Biochemist: Which surface of this helix-turn-helix domain protein does the antibody Fv cover?

The target: MRKASENIRAILAENIRNFRHKKNFSQEELAEKCGLHRTYIGSVERGERNVTLSTLEVLASTLGVSVPELLSKDARP

The starting Fv: VH: QVQLVQSGAEVKKPGASVKVSCKASGYTFTYYYIHWVRQAPGQGLEWMGYIDPEDGSTKYAQNFQDRVTMTRDTSISTAYMELSRLRSDDTAVYYCARTFGPDSTTVGMAYWGQGTTVTVSS VL: DIVMSQSPSSLSASVGDRVTITCKSSQSLLFEEYGDNALAWYQQKPGKSPKLLIYWASKRKSGVPDRFSGSGSGTDFTLTISSLQPEDFATYYCQQSLKGTTFGQGTKLEIK

Here is the predicted structure of the unmutated complex.
């Protein structure tokens, strides 16, 4: 049986990584643009962290995408 | 494009109260803490407290705990600081400042209002 | 309450000099979740609002020149300006953000 939060965290992790790479941002650069710590970005990209919706909107805006795109299984940069 | 615009200068008599406003634009107002910091003439920066605009919760510096009230109106993206029972040594420039990152107070204050001069004199 | 002490209170220096400003806290500023220190440095010029230079003790905010660097950990922190420029004459503040917020008393850097 699959837990929804673990699945959605994995989708978010992959999408953040992919959209970050499309922008040519390092984890440090993405963190700086969002006012976050690189360790926070790393933990999100490893699927280890629940993200608040407010922080998720900031990440989406910084990456030039929408929140639904960050949470979509088939999101493409 | 993040901008904090404060209300204009105030002249008050001892014993009065002052309420300074800080209107935010260019970002989602409820996602970031707002700090209030003052600076007396020729003196350093003195932290007064912060407010979480999401739920209105506050933390005040011990020196101001019984005289300061911080509020906000999310419908107009504006934070307020009210200081009561004013004394002449409350004469200062009062700043609002937004945190650098969302949902946290640990990362510093990246965006500052222009400051509001409050003069308390007989 | 965390007390922040800066030294020196003022100093005079010439363009091109290397200067060092220190800041000591009464408690460790280590934020254990990130393994980093909740310490910031600000520059303030007369009549202007403070400007954030350094956050997390050593990270330069975007747009801040490379000559500014922050270092230190725990209770001892340093701001270094490697080669002073005319626009660097200002007052500098450290600030802890681990438990509430406390500013250091400031260091005034004047032209010699």
């Amino acid at each position: 049986m699959r837990k929804a939060s673990e699945n959605i965290r994995a989708i978010l992790a992959e999408n953040i990584r992919n959209f970050r790479h499309k922008k040519n941002f390092s984890q440090e650069e993405l963190a700086e643009k969002c006012g976050l710590h690189r360790t926070y970005i790393g933990s999100v990209e490893r699927g280890e962290r629940n993200v608040t919706l407010s922080t998720l909107e900031v990440l989406a805006s910084t990456l030039g995408v929408s929140v639904p795109e960050l949470l979509s299984k088939d999101a493409r940069p | 494009q993040v901008q904090l615009v404060q209300s204009g200068a105030e002249v008050k008599k001892p014993g009065a109260s002052v309420k300074v406003s800080c209107k935010a634009s260019g970002y989602t107002f409820t996602y970031y803490y707002i700090h209030w910091v003052r600076q007396a003439p020729g003196q350093g920066l003195e932290w007064m407290g912060y407010i979480d605009p999401e739920d209105g919760s506050t933390k005040y510096a011990q020196n101001f705990q019984d005289r300061v009230t911080m509020t906000r109106d999310t419908s107009i993206s504006t934070a307020y600081m009210e200081l009561s029972r004013l004394r002449s040594d409350d004469t200062a420039v009062y700043y609002c400042a937004r945190t650098f990152g969302p949902d946290s107070t640990t990362v510093g204050m990246a965006y500052w209002g222009q400051g509001t001069t409050v003069t308390v004199s007989s | 309450d965390i007390v922040m002490s800066q030294s020196p209170s003022s100093l005079s220096a010439s363009v091109g000099d290397r200067v060092t400003i220190t800041c000591k806290s009464s408690q460790s500023l280590l934020f254990e979740e990130y393994g980093d220190n909740a310490l910031a440095w600000y520059q303030q010029k007369p009549g202007k609002s403070p400007k954030l230079l350094i956050y997390w003790a050593s990270k330069r905010k975007s747009g801040v020149p490379d000559r500014f660097s922050g270092s230190g950990s725990g209770t001892d922190f340093t701001l270094t300006i490697s080669s002073l420029q005319p626009e660097d004459f200002a007052t500098y503040y450290c600030q802890q953000s681990l438990k509430g917020t406390t500013f250091g008393q400031g260091t005034k850097l004047e032209i010699k």

Structural biologist: It covers helices and loops from Glu28 to Tyr40 and from Arg49 to Val58. Numbering runs sequentially along each chain, without an antibody scheme. All structures, and every verdict on whether binding rises, falls or holds, are computed rather than measured.

Biochemist: With the starting Fv as the baseline, what does heavy Y32I + light R60K do?

Structural biologist: Heavy Tyr32 grazes target Val58, and light Arg60 grazes target Glu32. The design ranks far worse. No reliable binding mode emerges, which such faint contacts don't explain.

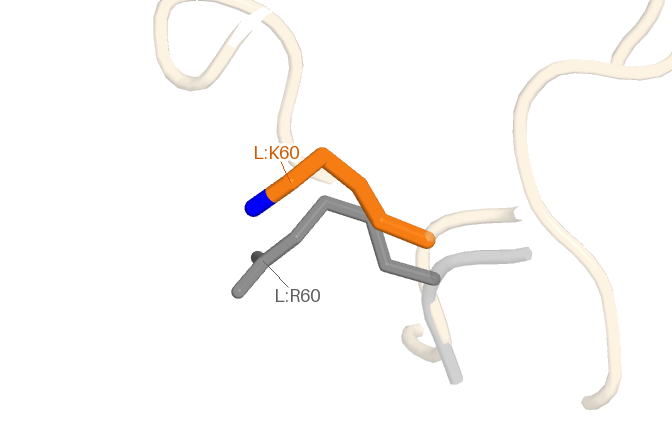
Light R60K, old side chain gray and new orange, has no target residue (blue in close-ups) near enough to draw. Here and below, any dashes link polar atoms that lie close in one sampled model; the text follows the consensus of the predictions, so the two can differ.

Biochemist: And heavy Y31F + light Y34F?

Structural biologist: Heavy Tyr31 rests against target Ser54 and Glu57, hydrogen-bonding to the latter; light Tyr34 lies on target His37, Thr39 and Tyr40. The pair is predicted to be neutral and isn't kept. Both rings retain their packing while the hydrogen bond goes, so the hydroxyls seem dispensable.

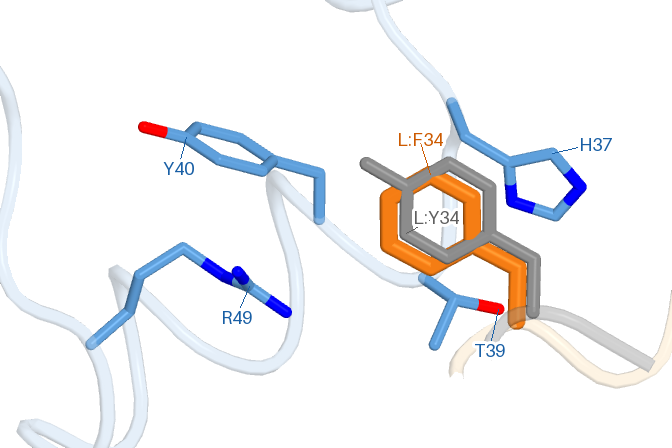
Light Y34F beside target His37, Thr39, Tyr40 and Arg49.

Biochemist: What about heavy D103Q + light W56R?

Structural biologist: Heavy Asp103, in CDR-H3, hydrogen-bonds to target Thr52, Ser54 and Thr55; light Trp56, in CDR-L2, leans on target His37. This ranks far worse, with no dependable placement. Losing either the carboxylate or the broad ring could be responsible.

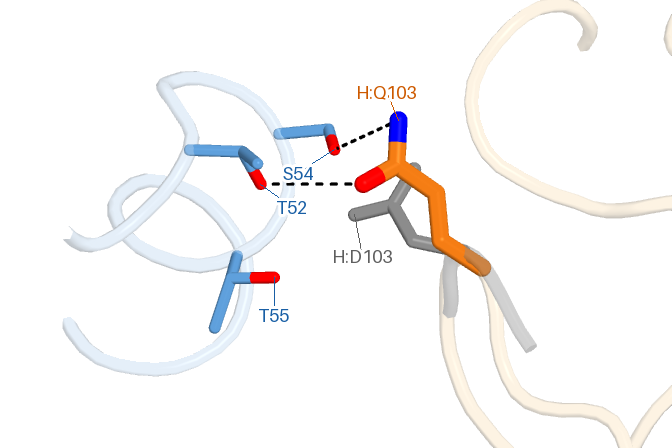
Heavy D103Q beside target Thr52, Ser54 and Thr55.

Biochemist: How does light Y34V + W56D fare?

Structural biologist: Both original rings contact target His37. Replacing them is predicted to be strongly deleterious, leaving the complex uncertain. Smaller side chains probably cannot cover that histidine, though neither substitution is tested alone.

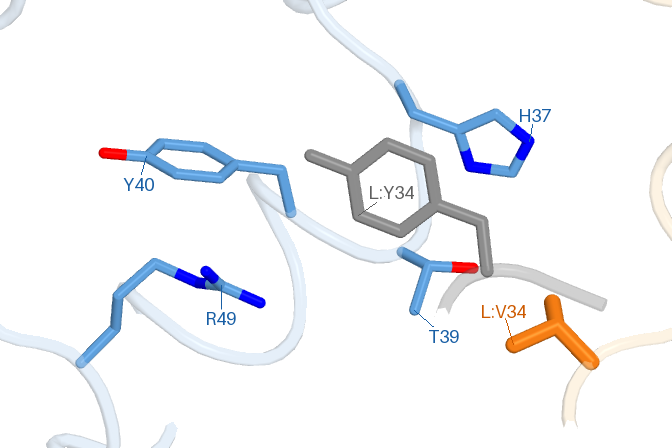
Light Y34V, overlaid on the baseline pose, near target His37, Thr39 and Tyr40.

Biochemist: And heavy Y31D + light F31Y?

Structural biologist: Heavy Tyr31, in CDR-H1, meets target Ser54 and Glu57; light Phe31, in CDR-L1, has no stable contact. The design ranks better and becomes the baseline. Heavy Asp31 hydrogen-bonds to target Ser54 and heavy Tyr32 settles against target Val58, while light Tyr31 stays unengaged. A smaller residue may let CDR-H1 fit closer. Yet Asp31 sits near the like-charged target Glu57, and heavy Asp103 loses its bonds to target Ser54 and Thr55, so the explanation is partial.

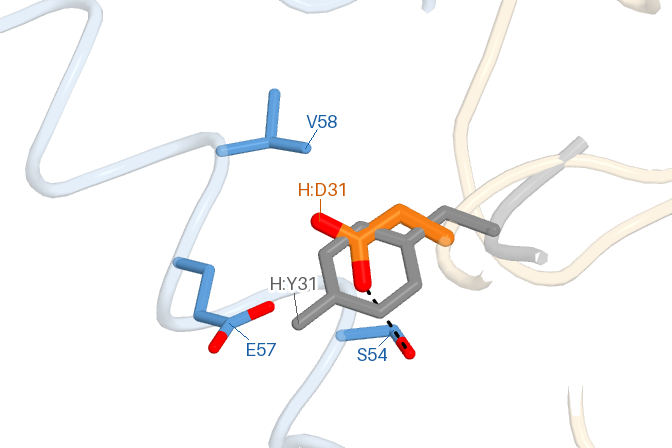
Heavy Y31D beside target Ser54, Glu57 and Val58.

Biochemist: What happens with heavy F100L + G101N?

Structural biologist: In CDR-H3, Phe100 covers target Gly35, and Gly101 brushes target Cys34 and Gly35. This ranks far worse and cannot be placed confidently. A flat ring followed by glycine may be what allows close approach to the target backbone.

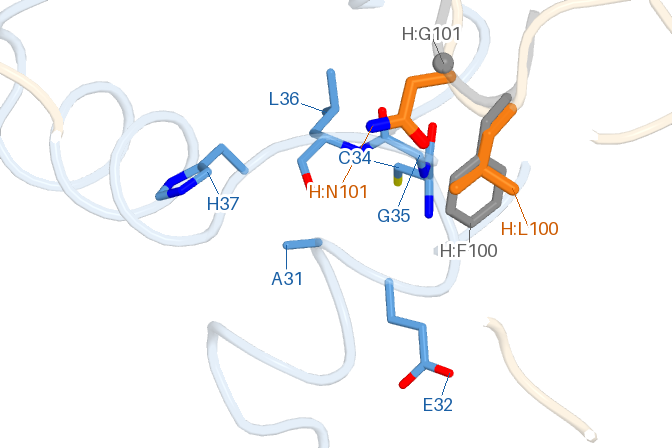
Heavy F100L + G101N, overlaid on the baseline pose, near target Cys34 and Gly35.

Biochemist: And light Y55N + R60I?

Structural biologist: Framework Tyr55 and CDR-L2 Arg60 only skim target Glu32. The pair is predicted to be beneficial and is carried forward. Neither new residue holds a contact, but light Lys61 gains a salt bridge to target Glu32, heavy Phe100 packs against that glutamate, and heavy Asp31 reaches target Val58. The benefit looks indirect, perhaps from making room for neighbours.

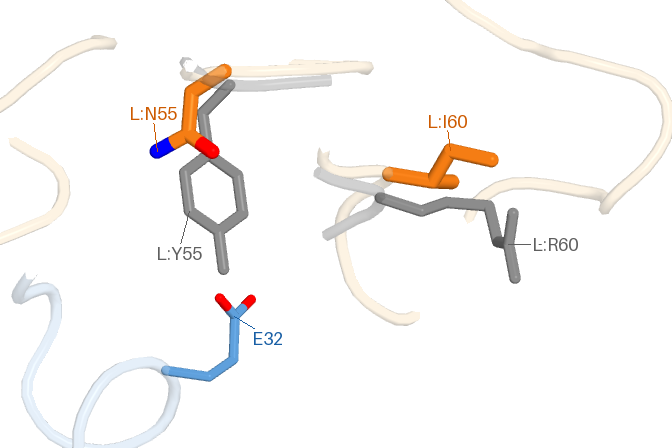
Light Y55N + R60I beside target Glu32.

Biochemist: What of heavy D31R + P102I?

Structural biologist: Heavy Asp31 touches target Ser54, Glu57 and Val58; heavy Pro102 nestles against target Leu36, Thr55 and Val58. The design ranks far worse, without a trustworthy structure. Arginine should complement Glu57 in charge, so its bulk or the lost proline seems the likelier problem.

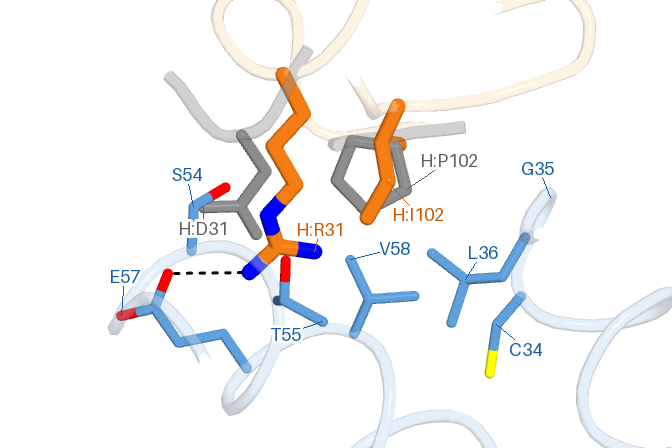
Heavy D31R + P102I near target Leu36, Thr55, Glu57 and Val58.

Biochemist: And heavy P102G + D103I?

Structural biologist: Heavy Pro102 occupies that same patch, while heavy Asp103 now only grazes target Leu36, Tyr40 and Thr55. This is predicted to be strongly deleterious, and no convincing complex forms. Glycine may loosen the loop, and isoleucine's side chain cannot hydrogen-bond.

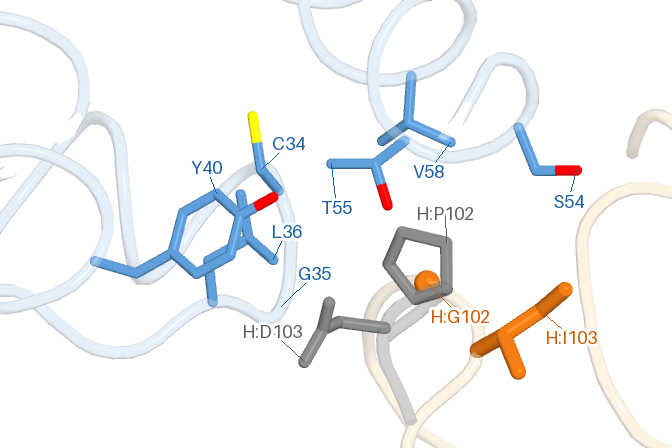
Heavy P102G + D103I, overlaid on the baseline pose, near target Leu36, Tyr40 and Thr55.

Biochemist: How about heavy D103E + light K59N?

Structural biologist: Heavy Asp103 makes those glancing contacts, and light Lys59 now scarcely reaches target Glu28. The design ranks better, giving a new baseline. Heavy Glu103 packs against target Tyr40 and hydrogen-bonds to Thr55, plausibly through its extra reach. Light Asn59 hydrogen-bonds to target Glu32, and light Asp36 gains a salt bridge to target Arg38, although light Tyr34 leaves target Thr39. Either substitution could supply the benefit.

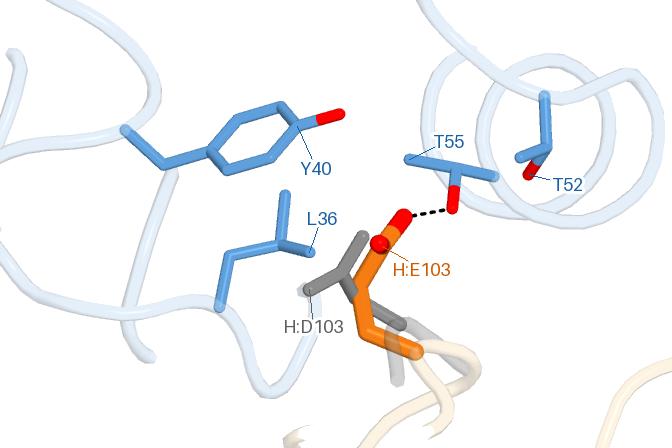
Heavy D103E beside target Leu36, Tyr40, Thr52 and Thr55.

Biochemist: And heavy F100N + G101W?

Structural biologist: Heavy Phe100 now spans target Glu32 and Gly35, with heavy Gly101 close to target Cys34 and Gly35. This ranks far worse, its binding mode unresolved. Again, removing the ring or crowding the glycine's space probably spoils the fit.

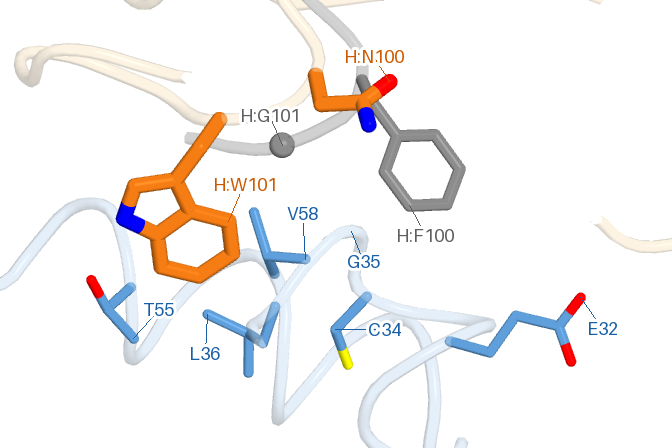
Heavy F100N + G101W near target Glu32, Cys34 and Gly35.

Biochemist: What does heavy Y32L + light E33D do?

Structural biologist: Heavy Tyr32 contacts target Val58, and light Glu33 forms a salt bridge with target Arg49. The design ranks worse. Light Asp33 preserves the bridge and light Tyr34 picks up target Tyr40, but heavy Leu32 loses Val58, suggesting that the ring's reach matters.

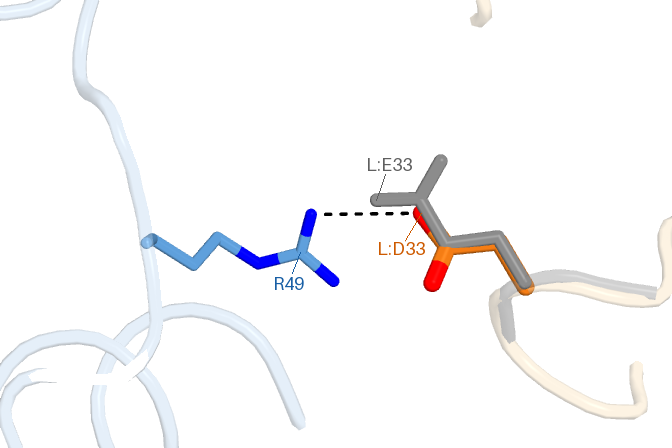
Light E33D beside target Arg49.

Biochemist: And light S58Y + K61Y?

Structural biologist: In CDR-L2, Ser58 has no lasting contact, while Lys61 pairs with target Glu32. The change is predicted to be deleterious. Light Tyr58 hydrogen-bonds to target Arg38, but light Tyr61 finds no partner; the new bond apparently cannot repay the lost salt bridge.

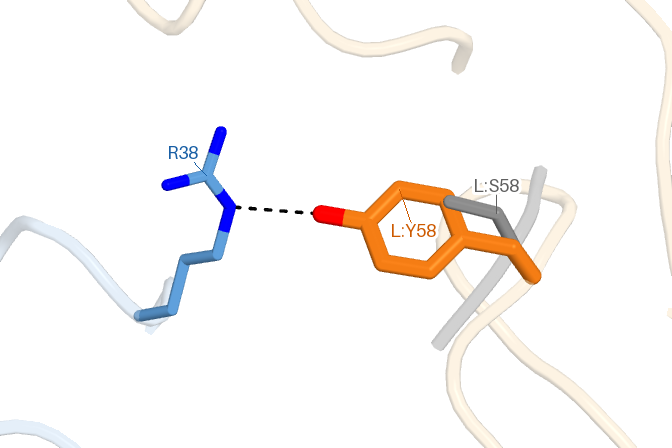
Light S58Y beside target Arg38.

Biochemist: What about heavy P102F + light N59W?

Structural biologist: Heavy Pro102 sits on target Leu36, Thr55 and Val58; light Asn59 hydrogen-bonds to target Glu32. This ranks far worse, with no reliable arrangement. Either large ring may overfill its site.

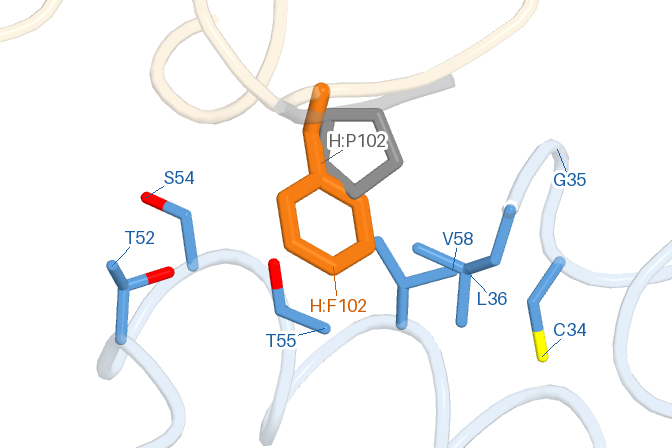
Heavy P102F, overlaid on the baseline pose, near target Leu36, Thr55 and Val58.

Biochemist: And heavy D31Y + P102V?

Structural biologist: Heavy Asp31 lies against target Ser54 and Glu57, beside the proline's patch. The pair is predicted to be strongly deleterious. Heavy Tyr31 recovers its hydrogen bond to Glu57, but heavy Val102 keeps only target Thr55, and heavy Tyr32 loses target Val58. Poorer hydrophobic packing is a likely cause, and both substitutions may contribute.

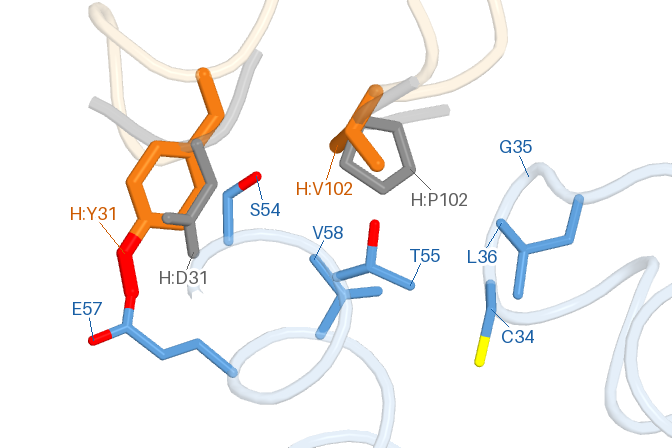
Heavy D31Y + P102V near target Leu36, Thr55, Glu57 and Val58.

Biochemist: How does heavy Y32F + light D36S fare?

Structural biologist: Heavy Tyr32 rests on target Val58. Light Asp36, in CDR-L1, packs against and hydrogen-bonds to target His37, and bridges to Arg38. The design ranks far worse. Heavy Phe32 keeps Val58, light Ser36 keeps both His37 interactions, and light Tyr34 regains target Thr39. That points to the lost salt bridge, though the missing tyrosine hydroxyl cannot be excluded.

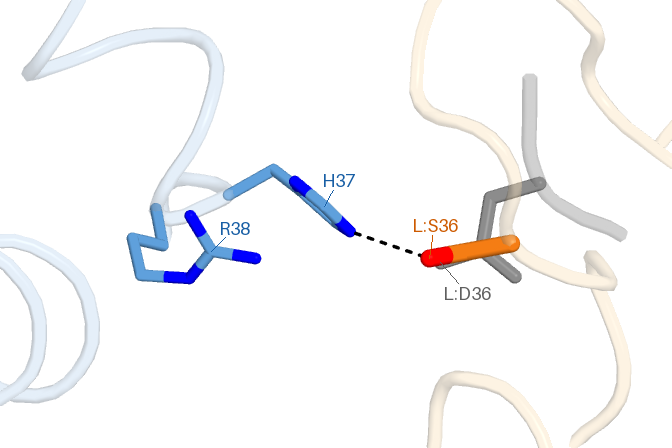
Light D36S beside target His37 and Arg38.

Biochemist: Which design is best overall?

Structural biologist: The one carrying heavy Y31D + D103E and light F31Y + Y55N + K59N + R60I. It ranks far better than the start, with moderate confidence in its predicted interface.

Its sequence: VH: QVQLVQSGAEVKKPGASVKVSCKASGYTFTDYYIHWVRQAPGQGLEWMGYIDPEDGSTKYAQNFQDRVTMTRDTSISTAYMELSRLRSDDTAVYYCARTFGPESTTVGMAYWGQGTTVTVSS VL: DIVMSQSPSSLSASVGDRVTITCKSSQSLLYEEYGDNALAWYQQKPGKSPKLLINWASNIKSGVPDRFSGSGSGTDFTLTISSLQPEDFATYYCQQSLKGTTFGQGTKLEIK

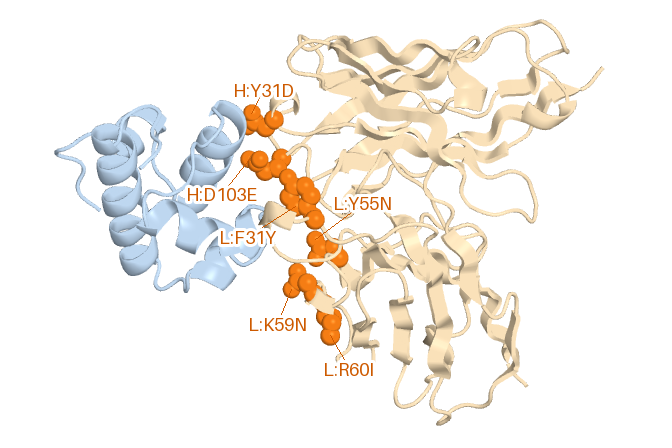
The final complex, target pale blue and binder pale orange, with substituted side chains as orange spheres.

Biochemist: So what does this target want from a binder?

Structural biologist: In the heavy chain, the predictions favor Phe100 and Gly101 against target Gly35, Pro102 on the target's Leu36 and Val58 patch, and Glu103 reaching target Tyr40 and Thr55. They also favor an aromatic at 32 over target Val58, and possibly a small polar residue at 31.

In the light chain, they favor aromatics at 34 and 56 around target His37, acids at 33 and 36 for target Arg49 and Arg38, and Asn59 and Lys61 for target Glu32. They disfavor replacing heavy Pro102, enlarging heavy Gly101 while removing its neighbouring ring, stripping the aromatics around target His37, or giving up the bridges to target Glu32 and Arg38. Because the substitutions come in pairs, each single-position preference remains an inference.